Q: What are the target and the starting binder?

A: The target, a thioesterase from Aliidongia: MTEKLAVITPHPSAFNEAVGLRLVDWIEGRATVELDVTGDHLNRSGYVHGGVLMTLIDVACGYAGTWSPTAEGARLCVTLDLTTSFVAPACGGRLTTVATVTGGGRKIYFARAEVRDEAGQLLAMGQGSFRYR

The starting design, a 76-residue minibinder: SLLTAVEEIRAIVEERYAAALKQPPSDERREIVEDSEFILEYIDKIVAKMNNGEEVTAEERDNVQRLLRYARRLAQ

Predicted structure:
Amino acid sequence: MTEKLAVITPHPSAFNEAVGLRLVDWIEGRATVELDVTGDHLNRSGYVHGGVLMTLIDVACGYAGTWSPTAEGARLCVTLDLTTSFVAPACGGRLTTVATVTGGGRKIYFARAEVRDEAGQLLAMGQGSFRYR
Amino acid sequence: SLLTAVEEIRAIVEERYAAALKQPPSDERREIVEDSEFILEYIDKIVAKMNNGEEVTAEERDNVQRLLRYARRLAQ
Repeated sequence: MTEKLAVITPHPSAFNEAVGLRLVDWIEGRATVELDVTGDHLNRSGYVHGGVLMTLIDVACGYAGTWSPTAEGARLCVTLDLTTSFVAPACGGRLTTVATVTGGGRKIYFARAEVRDEAGQLLAMGQGSFRYR
Repeated sequence: SLLTAVEEIRAIVEERYAAALKQPPSDERREIVEDSEFILEYIDKIVAKMNNGEEVTAEERDNVQRLLRYARRLAQ
């Protein structure tokens, strides 16, 4: 617990709170975001909306590149581009998204993420580019 | 094509880079210079791989397309 107190956990955006996203692990170059699926996340067929899966990927990738060991080093980013592939449907349970930085420099980074269910089944994957503010 | 995308990125970014270098120092100038240097360095690596017969990966090709879309936004 004390190790994670040296790392900024930024206040969740209103959007992240509204969707129900939680940052549960955060180290340099990697972030894990969870979502407990509710009825508000489902399409008419009872499956998790593709937009929810895209949101998990986008948010996790944003965290992955913005980790800081101190509050003073906190950074923000904007998404430039995100490509998502939808692999399998989900209808409930806890979704886990792991994102990693795959390259970049001082101003732009690339990241990828995978969304999995509790059984470890791949539901979606994506990659994109992000610009530091 | 990959080469076509790289050529377009270079044309856009080199013009912005040159224009920024003519300006007095500022935070805005610094951001454009650093952004341009990163992008140009990235695409130079891709060109070097093509010239050396090294395989440009699918991920690298995707990143070039992302940089092309970004560069086009900068030109607007």

Q: Where do they meet?

A: The binder's second and third helices lie across target strands bearing Leu80, Asp81, Ile108, Phe110, Arg112 and Arg131, beside a loop of Gly105, Arg106 and Lys107. Every structure and binding effect here is a computed prediction, not a measurement. Substituted residues always belong to the binder, and the partners they touch to the target.

Q: How does a mutant fare with tryptophan in place of both Arg30 and Tyr42, tyrosine in place of Glu34, and histidine in place of Glu59?

A: Arg30 sits near the like-charged Arg106, Glu34 salt-bridges Arg106, Tyr42 packs against Phe110, and Glu59 bonds to Thr102 and Arg112. The mutant scores below the starting design, with no reliable pose. Losing salt bridges may outweigh relieving the repulsion.

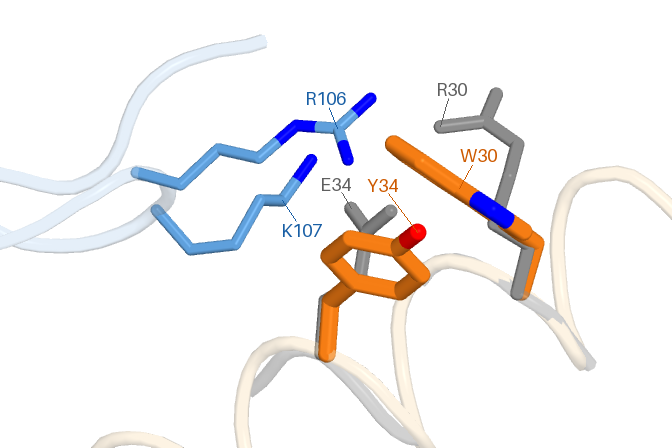
Binder Tyr34 and Trp30 are overlaid on the starting pose near target Arg106 and Lys107, with old side chains gray, new ones orange and target residues blue. These views use one predicted model apiece and draw its polar contacts as dashes; some don't hold up in repeat predictions, and the text doesn't count them.

Q: What about glutamate in place of Asp27, lysine in place of Ile32, aspartate in place of Glu34, and tyrosine in place of Phe38?

A: Asp27 and Ile32 have no steady partner, Glu34 pairs with Arg106, and Phe38 rests on Gly104, Gly105, Ile108 and Phe110. This scores below the parent sequence, the best design so far. Its placement is uncertain, leaving the cause open.

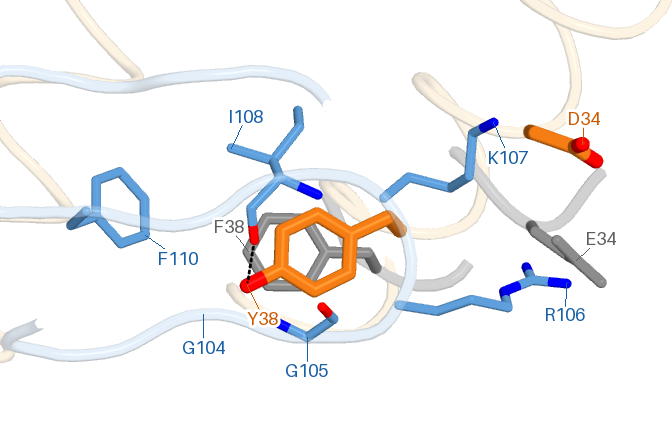
Binder Tyr38 and Asp34 appear with target Gly104 through Ile108 and Phe110.

Q: And leucine in place of Glu34, tryptophan in place of Tyr42, lysine in place of Arg66, and phenylalanine in place of Leu67?

A: Glu34 pairs with Arg106, Tyr42 and Leu67 touch Phe110, and Arg66 lies across Asp81 and Gln127 through Ser129. The mutant scores below the parent and finds no settled position. Larger rings may crowd Phe110, and lysine lacks arginine's flat hydrogen-bonding tip.

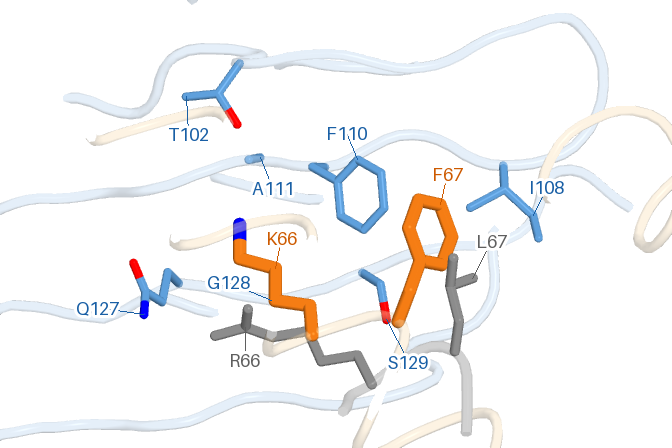
Binder Lys66 and Phe67 are shown near target Ile108, Phe110 and Gln127 through Ser129.

Q: Take tyrosine in place of Glu31, glutamine in place of Asp35, histidine in place of Arg66, and glutamate in place of Leu67.

A: Glu31 and Asp35 salt-bridge Arg131, Arg66 hydrogen-bonds to Gln127's backbone, and Leu67 contacts Phe110. It scores below the parent, without a dependable pose. Arg131 loses its acidic partners, and a charge probably suits Phe110 poorly.

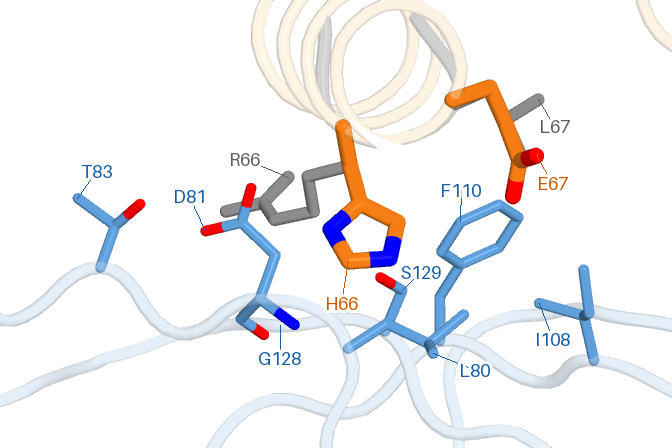
Binder His66 and Glu67 are overlaid on the parent's pose near target Asp81, Ile108 and Phe110.

Q: What comes of aspartate in place of Glu31, arginine in place of Glu34, tyrosine in place of Phe38, and glycine in place of Asp62?

A: Glu31 meets Lys107 and Arg131, Glu34 meets Arg106, Phe38 covers Gly104, Gly105, Ile108 and Phe110, and Asp62 grazes Gln127. The result scores below the parent, its docking unresolved. Arginine may be repelled by the basic loop, and glycine tends to loosen helices.

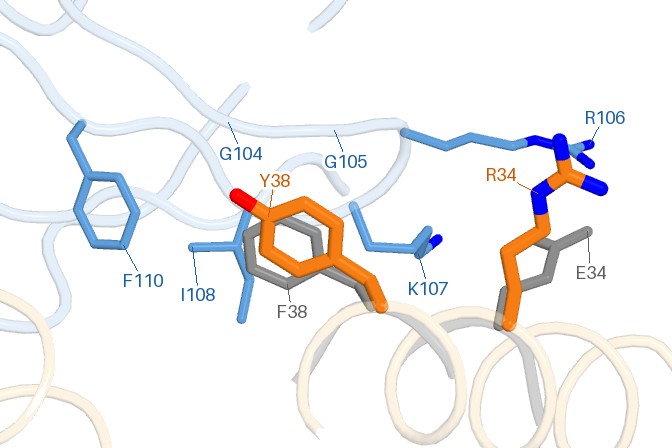
Binder Tyr38 and Arg34 are overlaid on the parent's pose beside target Gly104 through Ile108.

Q: Suppose valine goes in place of Arg30, arginine in place of Glu34, phenylalanine in place of Asp62, and lysine in place of Leu67.

A: Arg30 and Glu34 face Arg106, Asp62 brushes Gln127, and Leu67 leans on Phe110. That mutant scores below the parent, and no clear pose emerges. Plausibly it just relocates the repulsion while putting charge on a hydrophobic patch.

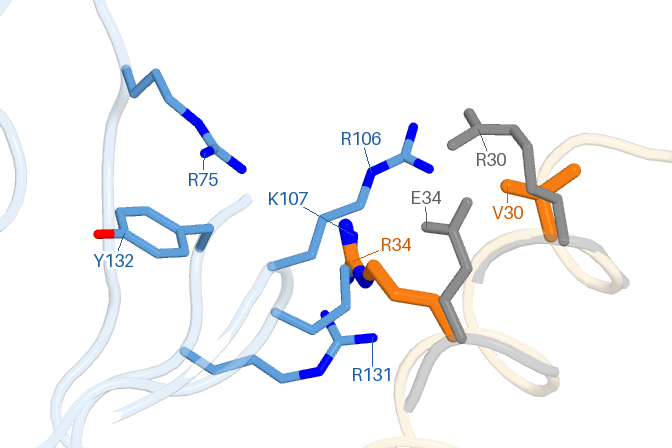
Binder Arg34 and Val30 are overlaid on the parent's pose near target Arg106, Lys107 and Arg131.

Q: How about tyrosine in place of Arg30, leucine in place of Glu31, and phenylalanine in place of Tyr70?

A: Arg30 neighbors Arg106, Glu31 contacts Lys107 and Arg131, and Tyr70 packs against Leu80 and Ile108. This scores below the parent, with no trustworthy placement. Losing Glu31's charge or Tyr70's hydroxyl could be responsible.

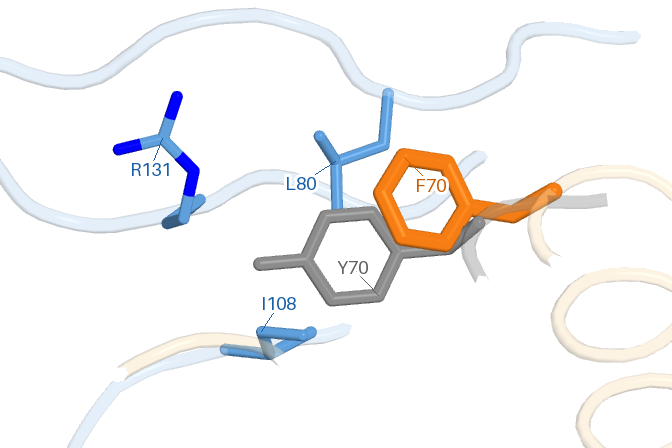
Binder Phe70 is drawn with target Leu80, Ile108 and Arg131.

Q: What about glutamate in place of Asp27, and aspartate in place of both Glu34 and Phe38?

A: Asp27 has no steady partner, Glu34 pairs with Arg106, and Phe38 rests on Gly104, Gly105, Ile108 and Phe110. The mutant scores far above the parent and becomes the new parent sequence.

Asp38 nestles against the loop, hydrogen-bonding to the backbone of Arg106, Lys107 and Ile108, while Asp34 touches Lys107. Binder Glu59, Arg66 and Leu67 gain packing on target Thr102, Phe110 and Ile108, respectively. A short carboxylate suits a run of backbone NH groups, so Asp38 is the likely driver. The other two substitutions also appeared in the lower-scoring mutant with Tyr38, though Lys32 muddies that comparison.

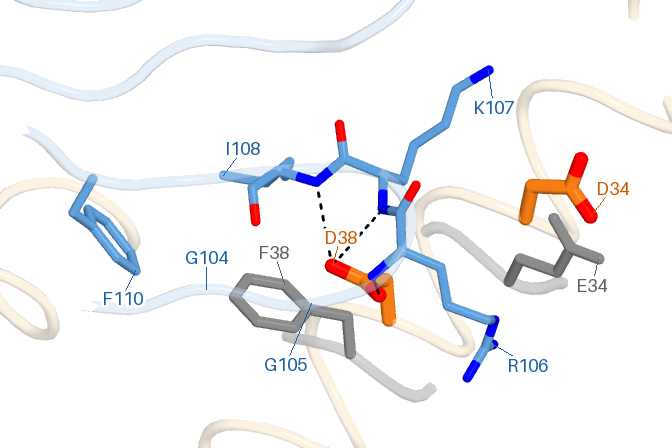
Binder Asp38 and Asp34 appear with target Gly104 through Ile108 and Phe110.

Q: And alanine in place of Glu41, lysine in place of Leu67, and methionine in place of Arg73?

A: In this parent, Glu41 salt-bridges Arg106, Leu67 packs against Ile108 and Phe110, and Arg73 bonds to Leu80's backbone. The mutant scores far below it, with no reliable pose. Lost polar contacts and a charge on the hydrophobic patch may both contribute.

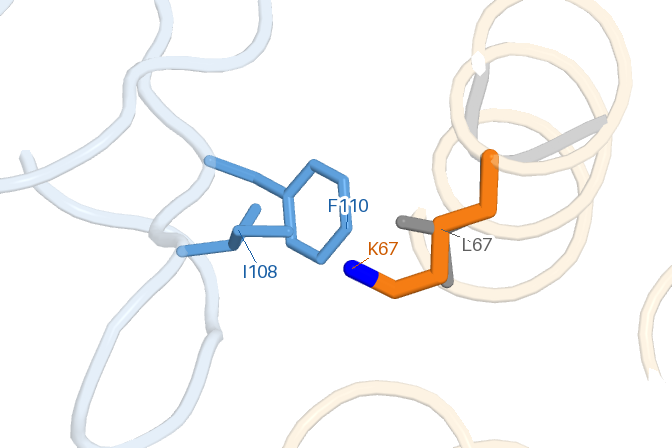
Binder Lys67 is overlaid on the parent's pose beside target Ile108 and Phe110.

Q: Take isoleucine in place of Val13, lysine in place of both Glu37 and Arg66, and methionine in place of Glu60.

A: Val13 and Glu60 lack steady partners, and Glu37 skims Arg106. Arg66 salt-bridges Asp81, hydrogen-bonds to Thr83 and Gln127's backbone, and packs against Phe110. This scores far below the parent and cannot be placed with confidence. Lysine probably cannot reproduce that network, and Lys37 may repel Arg106.

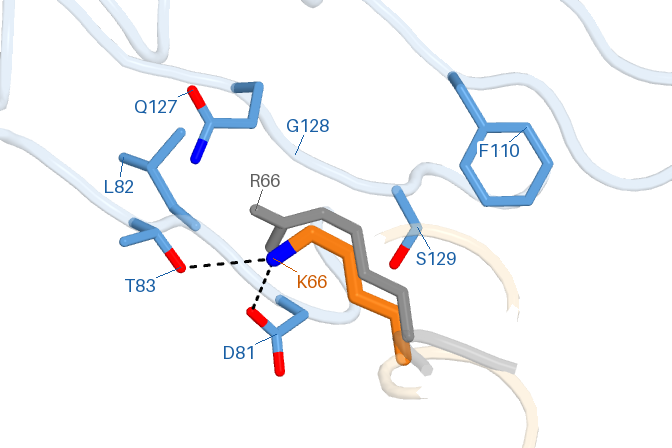
Binder Lys66 is shown with target Asp81, Thr83, Phe110 and Gln127.

Q: What follows from asparagine in place of Asp35, lysine in place of Glu59, and glutamate in place of Arg69?

A: The originals form salt bridges with Arg131, Arg112 and Asp81, respectively. The mutant scores far below the parent, its pose uncertain. Neutralizing one charge and reversing the others likely spoils the electrostatic match.

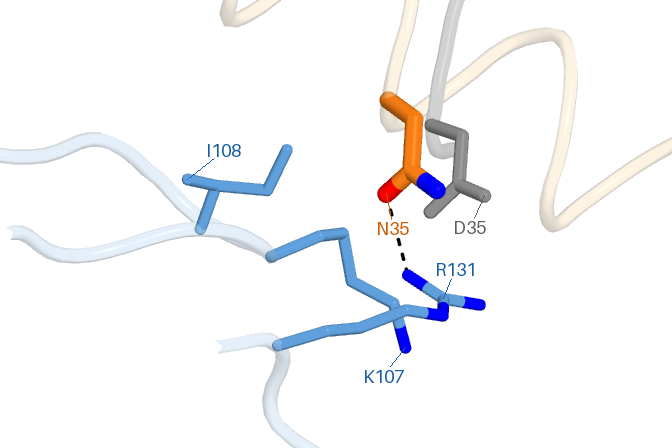
Binder Asn35 is drawn with target Lys107, Ile108 and Arg131.

Q: How about arginine in place of Glu31, glutamate in place of Asp35, and leucine in place of Arg73?

A: Both acids pair with Arg131, and Arg73 bonds to Leu80's backbone. It scores far below the parent. Glu35 keeps the salt bridge and touches Ile108, but Arg31 brings positive charge close to Arg131. Leu73 finds no steady partner, and binder Arg66 leaves target Ser129. Repulsion and the lost hydrogen bond are plausible causes.

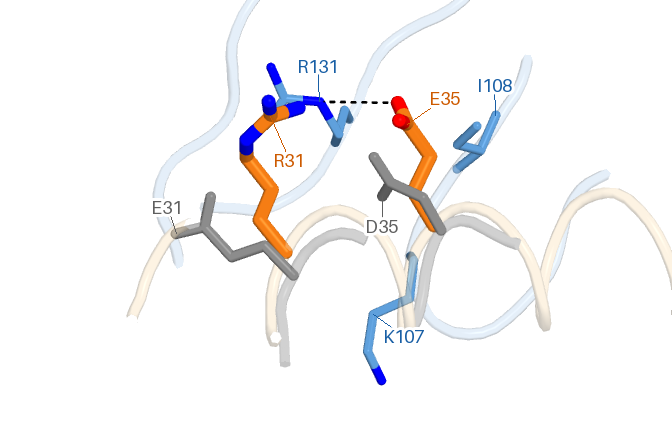
Binder Glu35 and Arg31 appear with target Lys107, Ile108 and Arg131.

Q: And aspartate in place of Glu31, methionine in place of Asp38, and histidine in place of Arg73?

A: Glu31 pairs with Arg131, Asp38 bonds to the backbone from Arg106 to Ile108, and Arg73 to that of Leu80. The mutant scores far below the parent, with no settled pose. Methionine cannot replace a carboxylate's hydrogen bonds, which may be the main cost.

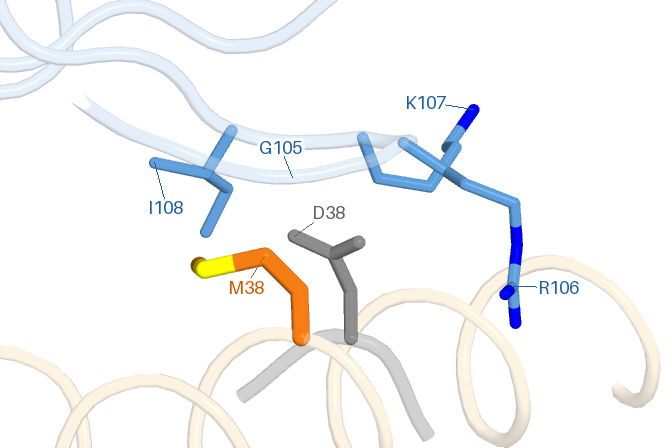
Binder Met38 is shown with target Gly105 through Ile108.

Q: What about proline in place of Leu2, glutamate in place of both Pro25 and Asp34, and arginine in place of Lys45?

A: Only Asp34 has a steady contact, against Lys107. This mutant scores above the parent and replaces it. The restored Glu34 salt-bridges Lys107, and Arg45 hydrogen-bonds to Gly104's backbone, while Pro2 and Glu25 make no lasting contact. Longer reach at positions 34 and 45 may explain the gain.

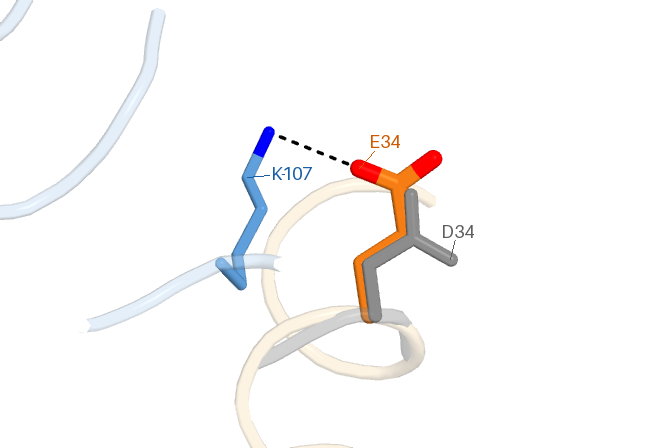
Binder Glu34 is drawn with target Lys107.

Q: Take glutamine in place of Glu7, isoleucine in place of Val47, and leucine in place of Arg61.

A: None steadily touches the target. The mutant scores above the parent and is carried forward. The new residues also lack steady partners, and binder Arg66 loses its packing on target Phe110, so the contacts do not explain the improvement.

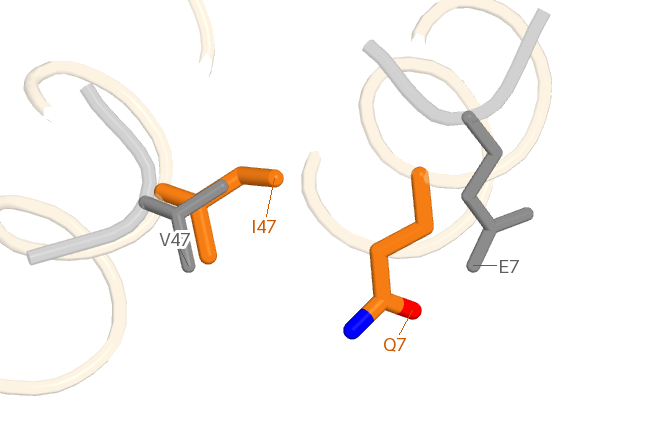
Binder Gln7 and Ile47 are shown, with no target residue close enough to draw.

Q: And lysine in place of Arg45, glutamine in place of Glu59, threonine in place of Arg69, and tyrosine in place of Arg73?

A: Arg45 bonds to Gly104's backbone, Glu59 packs against Thr102, Arg69 salt-bridges Asp81, and Arg73 grazes Leu80. This scores below the parent. Gln59 keeps Thr102 and adds a hydrogen bond to Gln127, while binder Tyr42 and Asn63 gain contacts with target Gly103 and Thr102. However, Lys45, Thr69 and Tyr73 hold no steady partners, and binder Leu67 leaves target Ile108. Those losses apparently outweigh the gains.

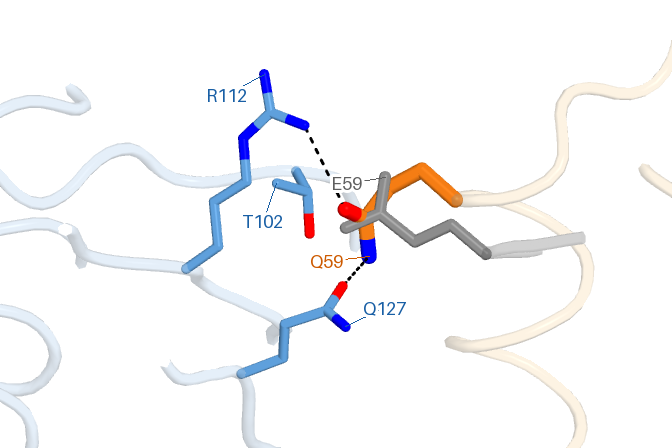
Binder Gln59 appears with target Thr102, Arg112 and Gln127.

Q: Which design is best overall?

A: The parent carrying Pro2, Gln7, Glu25, Glu27, Asp38, Arg45, Ile47 and Leu61, which scores far above the start and has a confidently predicted interface: SPLTAVQEIRAIVEERYAAALKQPESEERREIVEDSEDILEYIDRIIAKMNNGEEVTAEELDNVQRLLRYARRLAQ

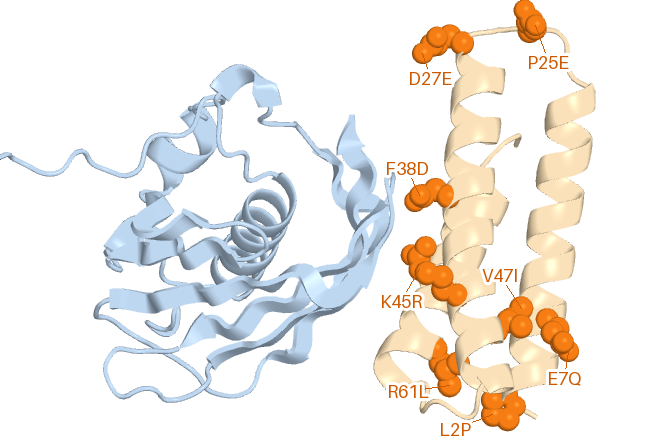
The whole final complex has the target pale blue, the binder pale orange and side chains differing from the start as orange spheres.

Q: What does this target want from a binder?

A: Substitutions came in groups, so individual roles are inferred. The predictions favor aspartate at binder position 38, bonded to the backbone of target Arg106 through Ile108. Around it, binder Glu34, Asp35 and Glu41 answer target Lys107, Arg131 and Arg106.

They also favor binder Ile39, Tyr42, Leu67 and Tyr70 covering the target's hydrophobic Leu80, Ile108 and Phe110. Arginines suit binder positions 66 and 69, opposite target Asp81, and position 45, by target Gly104's backbone.

They disfavor positive charge at binder positions 31 and 34, bulky side chains at 38, charge at 67, and giving up the arginines at 66 and 69.